# Minibinder design against a Lachnospiraceae acylphosphatase

The target was an acylphosphatase from Lachnospiraceae, and the site was a loop and the helix following it.

Target sequence: MANRKLIRQHMKITGRVQGVGFRYRARYAASNLGVTGWVKNEWDGSVALEAQGTIDQIDQMLKLINQSPYIQITWIDRKEVEISTCDTDFHIR

Starting 67-residue minibinder: MLEEAKKFLKDMRDNGVTKAELEDLMIDFGILDDKEARKEFERLEKKHKTAKALAEALIKFVEKLEQ

Predicted starting complex, target first:
């Protein structure tokens, strides 16, 4: 309740992040938290994650993903992007 | 990691999914990087008409991989 502002972030996530269940773990976390957006594997081995919610929800989503002993995030490039007023789910691309 | 994949397979079996989503899960966990696992996936996909039946078969397949 302390932070109710809806934001949207585009994140490029680098590390051991493909082939380790990242996308499905992200969808599960997003569904539990009410975060909308999408996740996609990139050709360069990174994961693109676009998440819409409060900053606390997005940070908690990242914490849940990072609890996997098989996911090793080495870098996250985060930037704020325009929100979507019609976004209702989180999907895997 | 195979235990987590099995957990997601069980959830997907119970919540109505497609065969394409099951394949994508198997890819996301790296299971289909192995050629023999890819062959077995394809065999099971052809054998089972529904996504629920395929999910049940994939759960058993993953359990064998754990051993």
């Amino acid at each position: 309740m302390a932070n109710r502002k809806l934001i949207r972030q585009h994140m490029k996530i680098t590390g051991r992040v493909q082939g380790v269940g990242f996308r499905y773990r992200a969808r599960y976390a997003a569904s539990n938290l009410g975060v909308t957006g999408w996740v996609k594997n990139e050709w360069d081995g990174s994961v693109a994650l676009e998440a819409q919610g409060t900053i606390d929800q997005i940070d908690q989503m990242l914490k849940l993903i990072n609890q996997s002993p098989y996911i090793q995030i080495t870098w996250i490039d985060r930037k704020e992007v325009e929100i979507s007023t019609c976004d209702t789910d989180f999907h895997i691309r | 990691m195979l235990e987590e994949a099995k957990k997601f397979l069980k959830d997907m079996r119970d919540n109505g999914v497609t065969k394409a989503e099951l394949e994508d899960l198997m890819i996301d966990f790296g299971i289909l990087d192995d050629k023999e696992a890819r062959k077995e996936f394809e065999r099971l996909e052809k054998k089972h008409k529904t996504a629920k039946a395929l999910a049940e078969a994939l759960i058993k397949f993953v359990e064998k991989l754990e051993q």

All structures and outcomes here were computed, not measured. Residues are the binder's unless marked as the target's.

Initially, the binder's N-terminus and first two helices faced target V20 to Y28 and nearby target Y70. Each mutant was built on, and compared with, the best design so far, called the working design.

1. M1R/E4M/L25M. N-terminal M1 had touched target V20 and Y70, E4 in helix 1 had formed a salt bridge with target R25, and L25 in helix 2 had rested on target Y24. The mutant was flagged for a large predicted affinity loss. It could not be placed reliably, possibly because an arginine arrived near target R25 just as that residue lost its acidic partner.

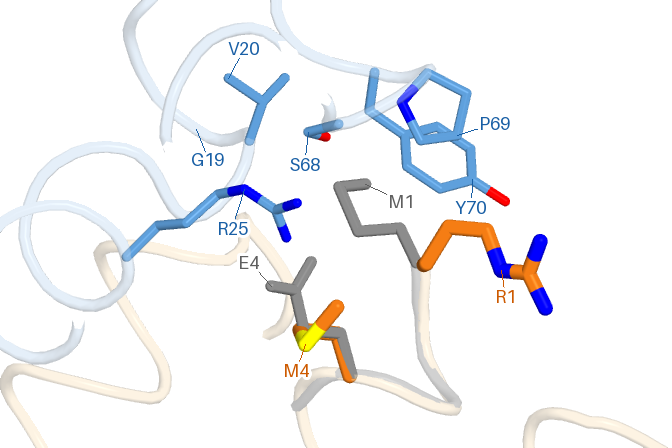
M1R/E4M overlaid on the earlier pose near target V20, R25 and Y70, with old side chains gray, new ones orange and target residues blue. Each close-up shows one of several predicted models, with close polar atoms joined by dashes; the discussion ignores those that don't recur across predictions.

2. D11M/I27E/E56D. I27 in helix 2 had grazed target G19, while D11 in helix 1 and E56 in helix 4 had no consistent target contact. Relative to the working design, this was a better predicted binder, and all three substitutions were kept. M11 now lay against target Y28, and E27 still grazed target G19. Methionine's flexible, nonpolar chain suits an aromatic face, a plausible but unisolated source of the gain.

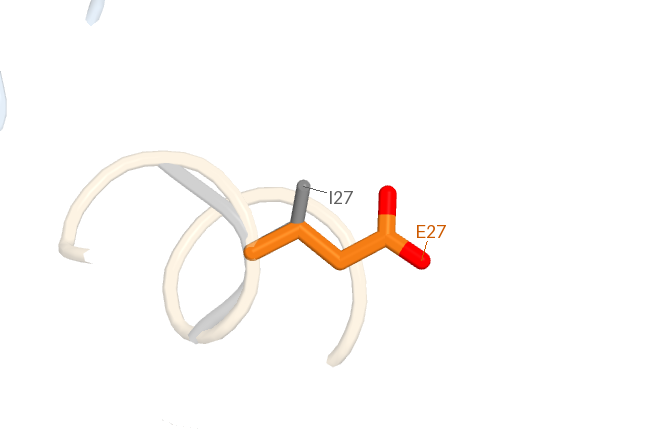
I27E, with no target residue close enough to draw.

3. N15K/T18S/L25F. Only L25 had touched the target, at Y24; N15 sat in helix 1 and T18 in the next loop. Modelling suggested poorer binding, and the mutant was dropped. F25 still met target Y24 and E21 gained a salt bridge with target R27, but M12 lost contact with target Y24. The bulkier ring may have disturbed packing around that tyrosine.

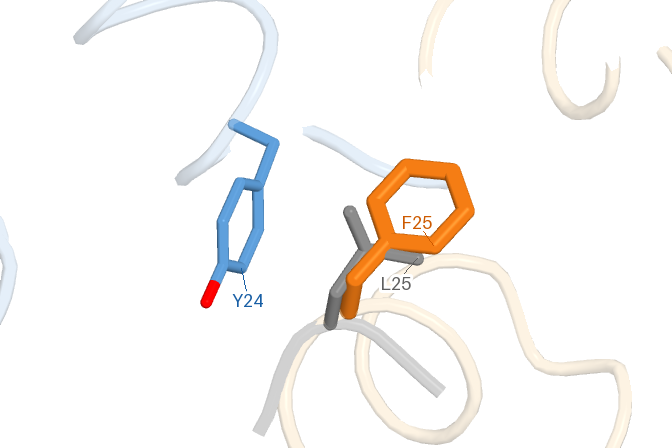
L25F beside target Y24.

4. F8I/M12E/E21Q/G30S. In helix 1, F8 had contacted target Y24, R25 and Y28, and M12 target Y24. E21 in helix 2 had brushed target Y24, and loop residue G30 target G19. The substitutions were expected to weaken binding and were discarded. E12 paired with target R27, and E12, Q21, S30 and D28 gained hydrogen bonds. However, I8 lost target R25, and D28 lost its bonds to the backbone of target F22 and Y24, which perhaps outweighed the additions.

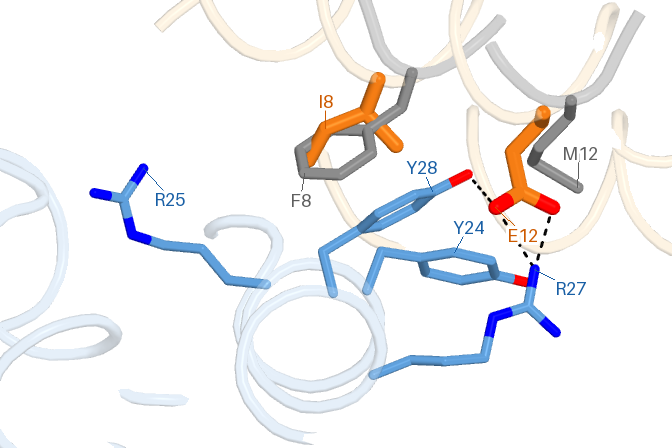
F8I/M12E with target Y24, R25, R27 and Y28.

5. K10E/M11A/L25F. M11 had covered target Y28 and L25 target Y24, while K10 in helix 1 had no target partner. The prediction flagged an affinity loss, so the working design stayed. F25 retained target Y24, but A11 fell short of target Y28 and D28 lost its bond to the backbone of target F22. Either lost packing or crowding could have been responsible.

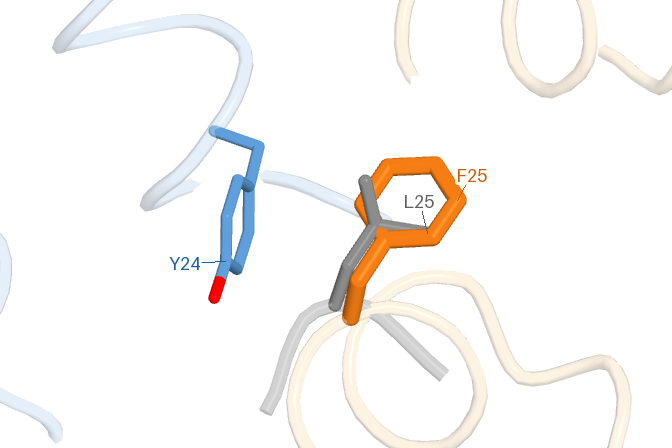
L25F and target Y24.

6. K7A/D33M/A37V. These positions, in helix 1, a loop and helix 3 respectively, had made no lasting target contact. The mutant was modelled as a better binder and became the working design. The new side chains did not engage the target either, so contacts did not explain the gain.

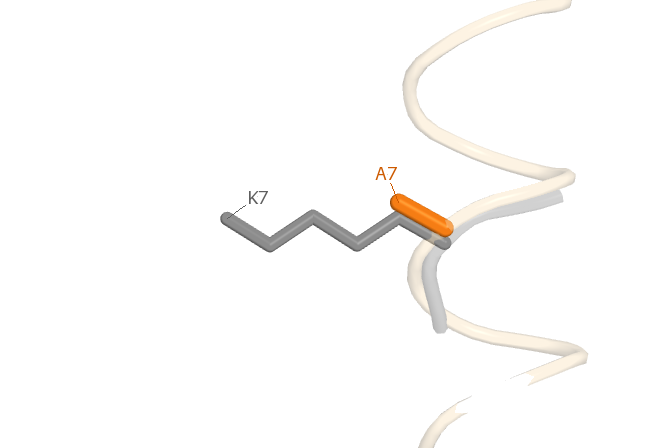
K7A, with no target residue within drawing range.

7. A5V/L25F/A51G. L25 had leaned on target Y24; A5 in helix 1 and A51 in helix 4 lay outside the interface. The calculation suggested poorer binding, and nothing was kept. F25 stayed on target Y24 and F29 reached target R25, but M1 left target V20 and D28 lost its bond to the backbone of target Y24. L25F, now common to three setbacks, probably shifted its neighbours.

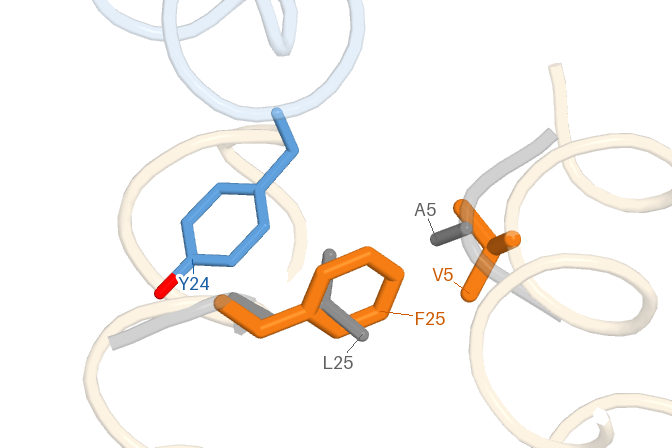
L25F/A5V with target Y24.

8. E4H/D24E/F29L. E4 had paired with target R25. In helix 2, D24 had formed a salt bridge with target R23 and a hydrogen bond with target Y24, and F29 had covered target V20 and G21. Binding was predicted to weaken greatly, and the mutant was rejected. No dependable complex emerged, and with three contacts altered together, the cause remained open.

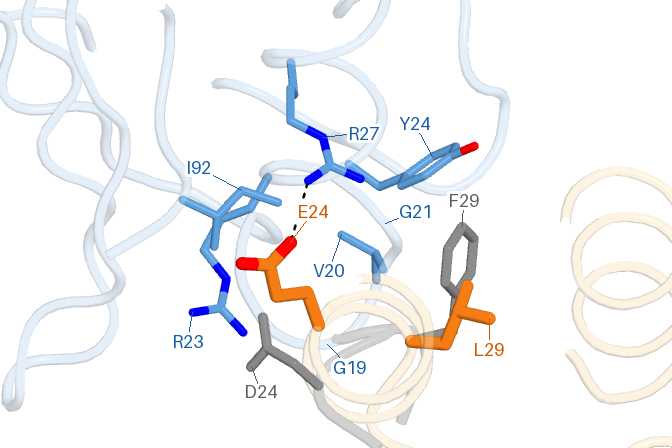
D24E/F29L near target V20, G21, R23 and Y24.

9. A7K/M11D/D24E/M33S. M11 had touched target Y28 and D24 target R23 and Y24, while A7 and M33 had no target partners. A large computed affinity loss was flagged, and the mutant was set aside with its placement uncertain. Since the starting design had docked with K7 and D11, suspicion fell mainly on D24E, which kept the charge but lengthened the side chain.

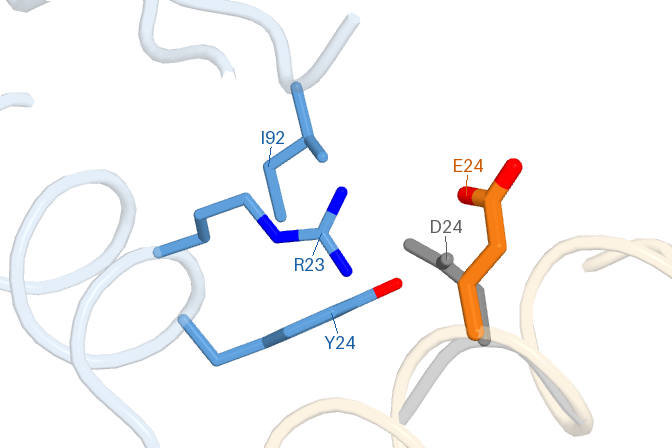
D24E with target R23, Y24 and I92.

10. F8Y/D24I/L25F/D28E. F8, D24 and L25 had surrounded target Y24. D28 in helix 2 had hydrogen-bonded along the backbone of target V20 to Y24 and, like D24, paired with target R23. This was a far poorer predicted binder than the working design and was dropped. No trustworthy arrangement was found. Aspartate suits the exposed backbone NH groups at the start of a helix, and glutamate may have overshot them, though the other substitutions could also have contributed.

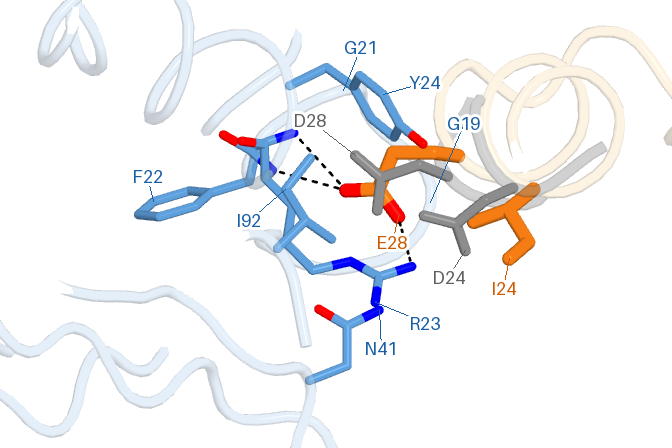
D28E/D24I near target G21, F22, R23, Y24 and N41.

11. E4Q/D24G/L25Y. E4 and D24 had paired with target R25 and R23 respectively, and L25 had met target Y24. Modelling suggested much poorer binding, and the mutant was discarded. It had no clear binding mode, plausibly because two acids facing the target's arginines were gone and glycine tends to loosen a helix.

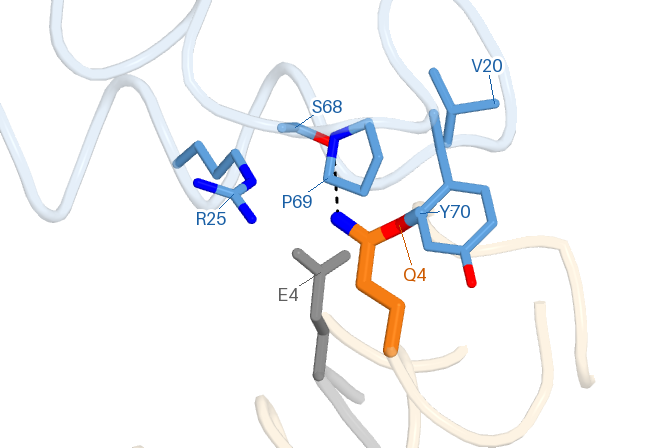
E4Q near target V20, R25 and Y70.

12. E21N/D24E/F29V. E21 had skimmed target Y24, D24 had held target R23 and Y24, and F29 had lain over target V20 and G21. The expectation was much weaker binding, so the working design stood. Contacts could not be assigned. D24E was again suspect, and valine may have been too short to cover the target loop.

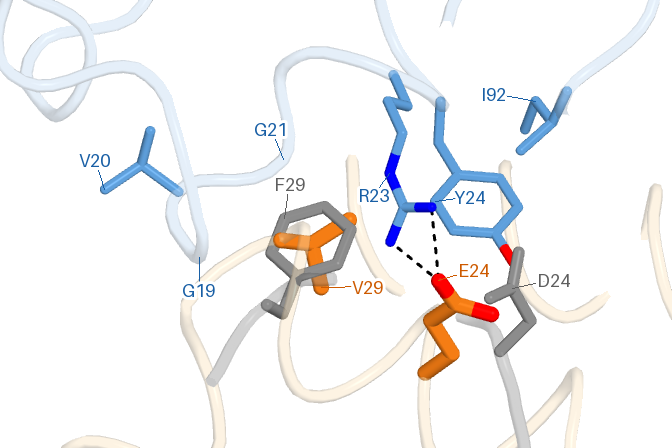
D24E/F29V beside target V20, G21, R23 and Y24.

13. E3K/A5V/N15K/A51G. None of these residues, in helices 1 and 4, had consistently touched the target. The mutant was flagged for a predicted affinity gain and became the working design. The replacements made no steady contacts to explain this. All but E3K had appeared in poorer mutants containing L25F, which strengthened the case against F25.

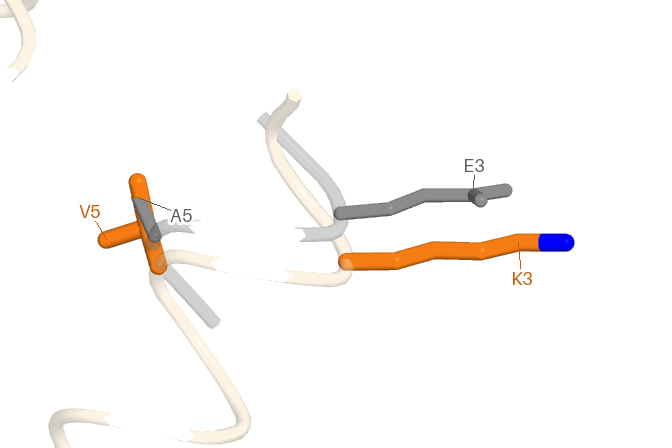
E3K/A5V, with no target residue near enough to show.

14. E4N/D24S/F29Y. E4 had engaged target R25, D24 target R23 and Y24, and F29 target V20 and G21. Against the new working design, this was a much poorer binder in the prediction and was not kept. Its position was unresolved. Neutral polar groups probably could not replace the salt bridges, and the tyrosine's effect could not be separated.

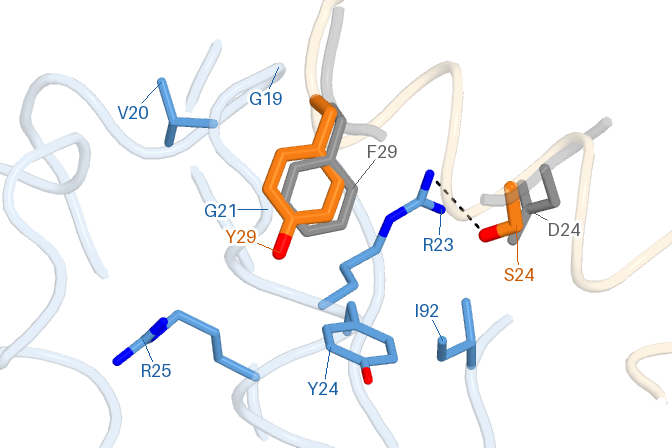
F29Y/D24S with target V20, G21, R23, Y24 and R25.

15. F8M/D24E/F29M/E66N. F8 had sat against target Y24 and Y28, D24 against target R23 and Y24, and F29 against target V20 and G21; E66 in helix 4 had no target partner. The calculation pointed to far poorer binding, and the mutant was rejected. It did not dock convincingly. Besides the longer acid, flexible methionines may have replaced the flat rings poorly.

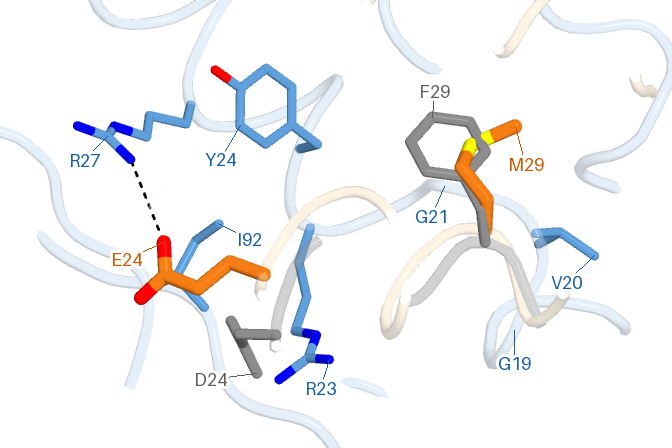
F29M/D24E near target V20, G21, R23 and Y24.

16. M11D/D28E/F29N. M11 had contacted target Y28, D28 the backbone at the start of the target helix, and F29 target V20 and G21. Binding was expected to weaken sharply, and nothing was carried forward. No reliable complex formed, perhaps because two nonpolar contacts turned polar while the central carboxylate moved.

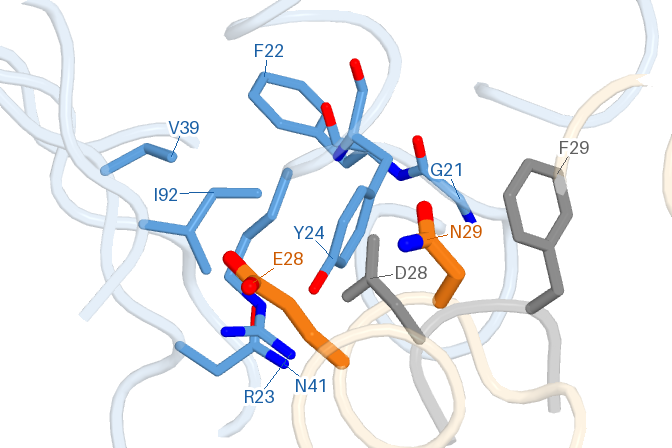
D28E/F29N overlaid on the earlier pose near target G21, F22, R23 and Y24.

17. L25M/E27K/F29W. L25 had touched target Y24, F29 target V20 and G21, and E27, marginally, target G19. The prediction flagged a large affinity loss, and the mutant was dropped. Its placement was uncertain. Tryptophan may have been too large for the target loop, or lysine unwelcome near an arginine-rich site.

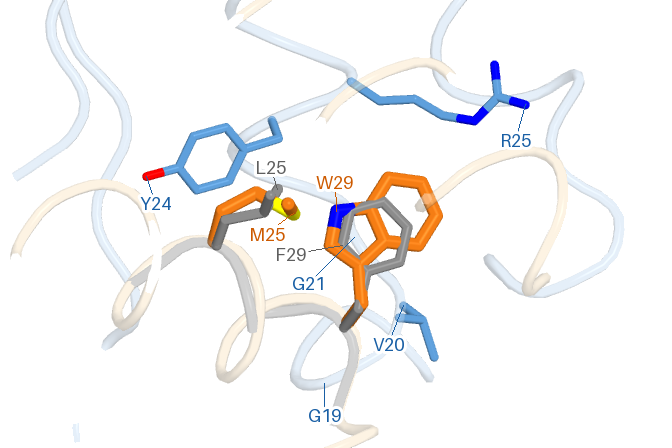
F29W/L25M with target V20, G21, Y24 and R25.

18. E4Y/M11I/G30S. E4 had paired with target R25, M11 had rested on target Y28, and G30 had brushed target G19. Relative to the working design, this was a far poorer predicted binder and was discarded. No contacts could be trusted. The missing salt bridge was a likely contributor, since every mutant lacking E4 fared similarly.

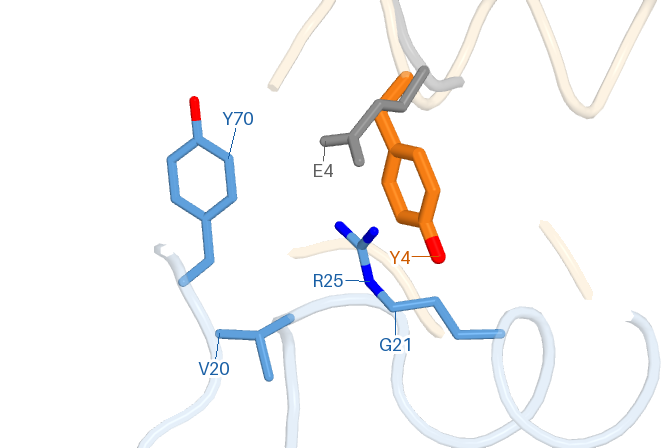
E4Y overlaid on the earlier pose near target V20, G21, R25 and Y70.

The best design was mutant 13, which carried E3K/A5V/K7A/D11M/N15K/I27E/D33M/A37V/A51G/E56D. Its interface was confidently modelled, and its predicted binding was far better than the starting design's.

Final sequence: MLKEVKAFLKMMRDKGVTKAELEDLMEDFGILMDKEVRKEFERLEKKHKTGKALADALIKFVEKLEQ

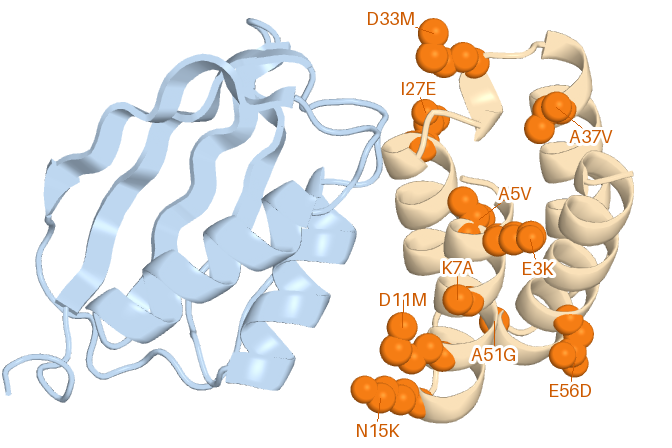
The final complex, with the target pale blue, the binder pale orange and side chains that differ from the start as orange spheres.

The predictions favored three well-placed acids: D28 against the backbone at the start of the target helix and target R23, D24 against target R23 and Y24, and E4 against target R25. Around them, they favored nonpolar side chains: F8, M12 and L25 on target Y24, F8 and M11 on target Y28, F29 over target V20 and G21, and M1 on target V20 and Y70. Every gain left the main starting contacts' side chains in place, and only M11 joined them.

No substitution was tested alone, but the predictions argued against neutralizing E4 or D24, lengthening D24 or D28 to glutamate, putting an aromatic ring or methionine at position 25, and replacing F8, M11 or F29. Extra polar contacts did not appear to compensate for loosening D28's hold on the target backbone.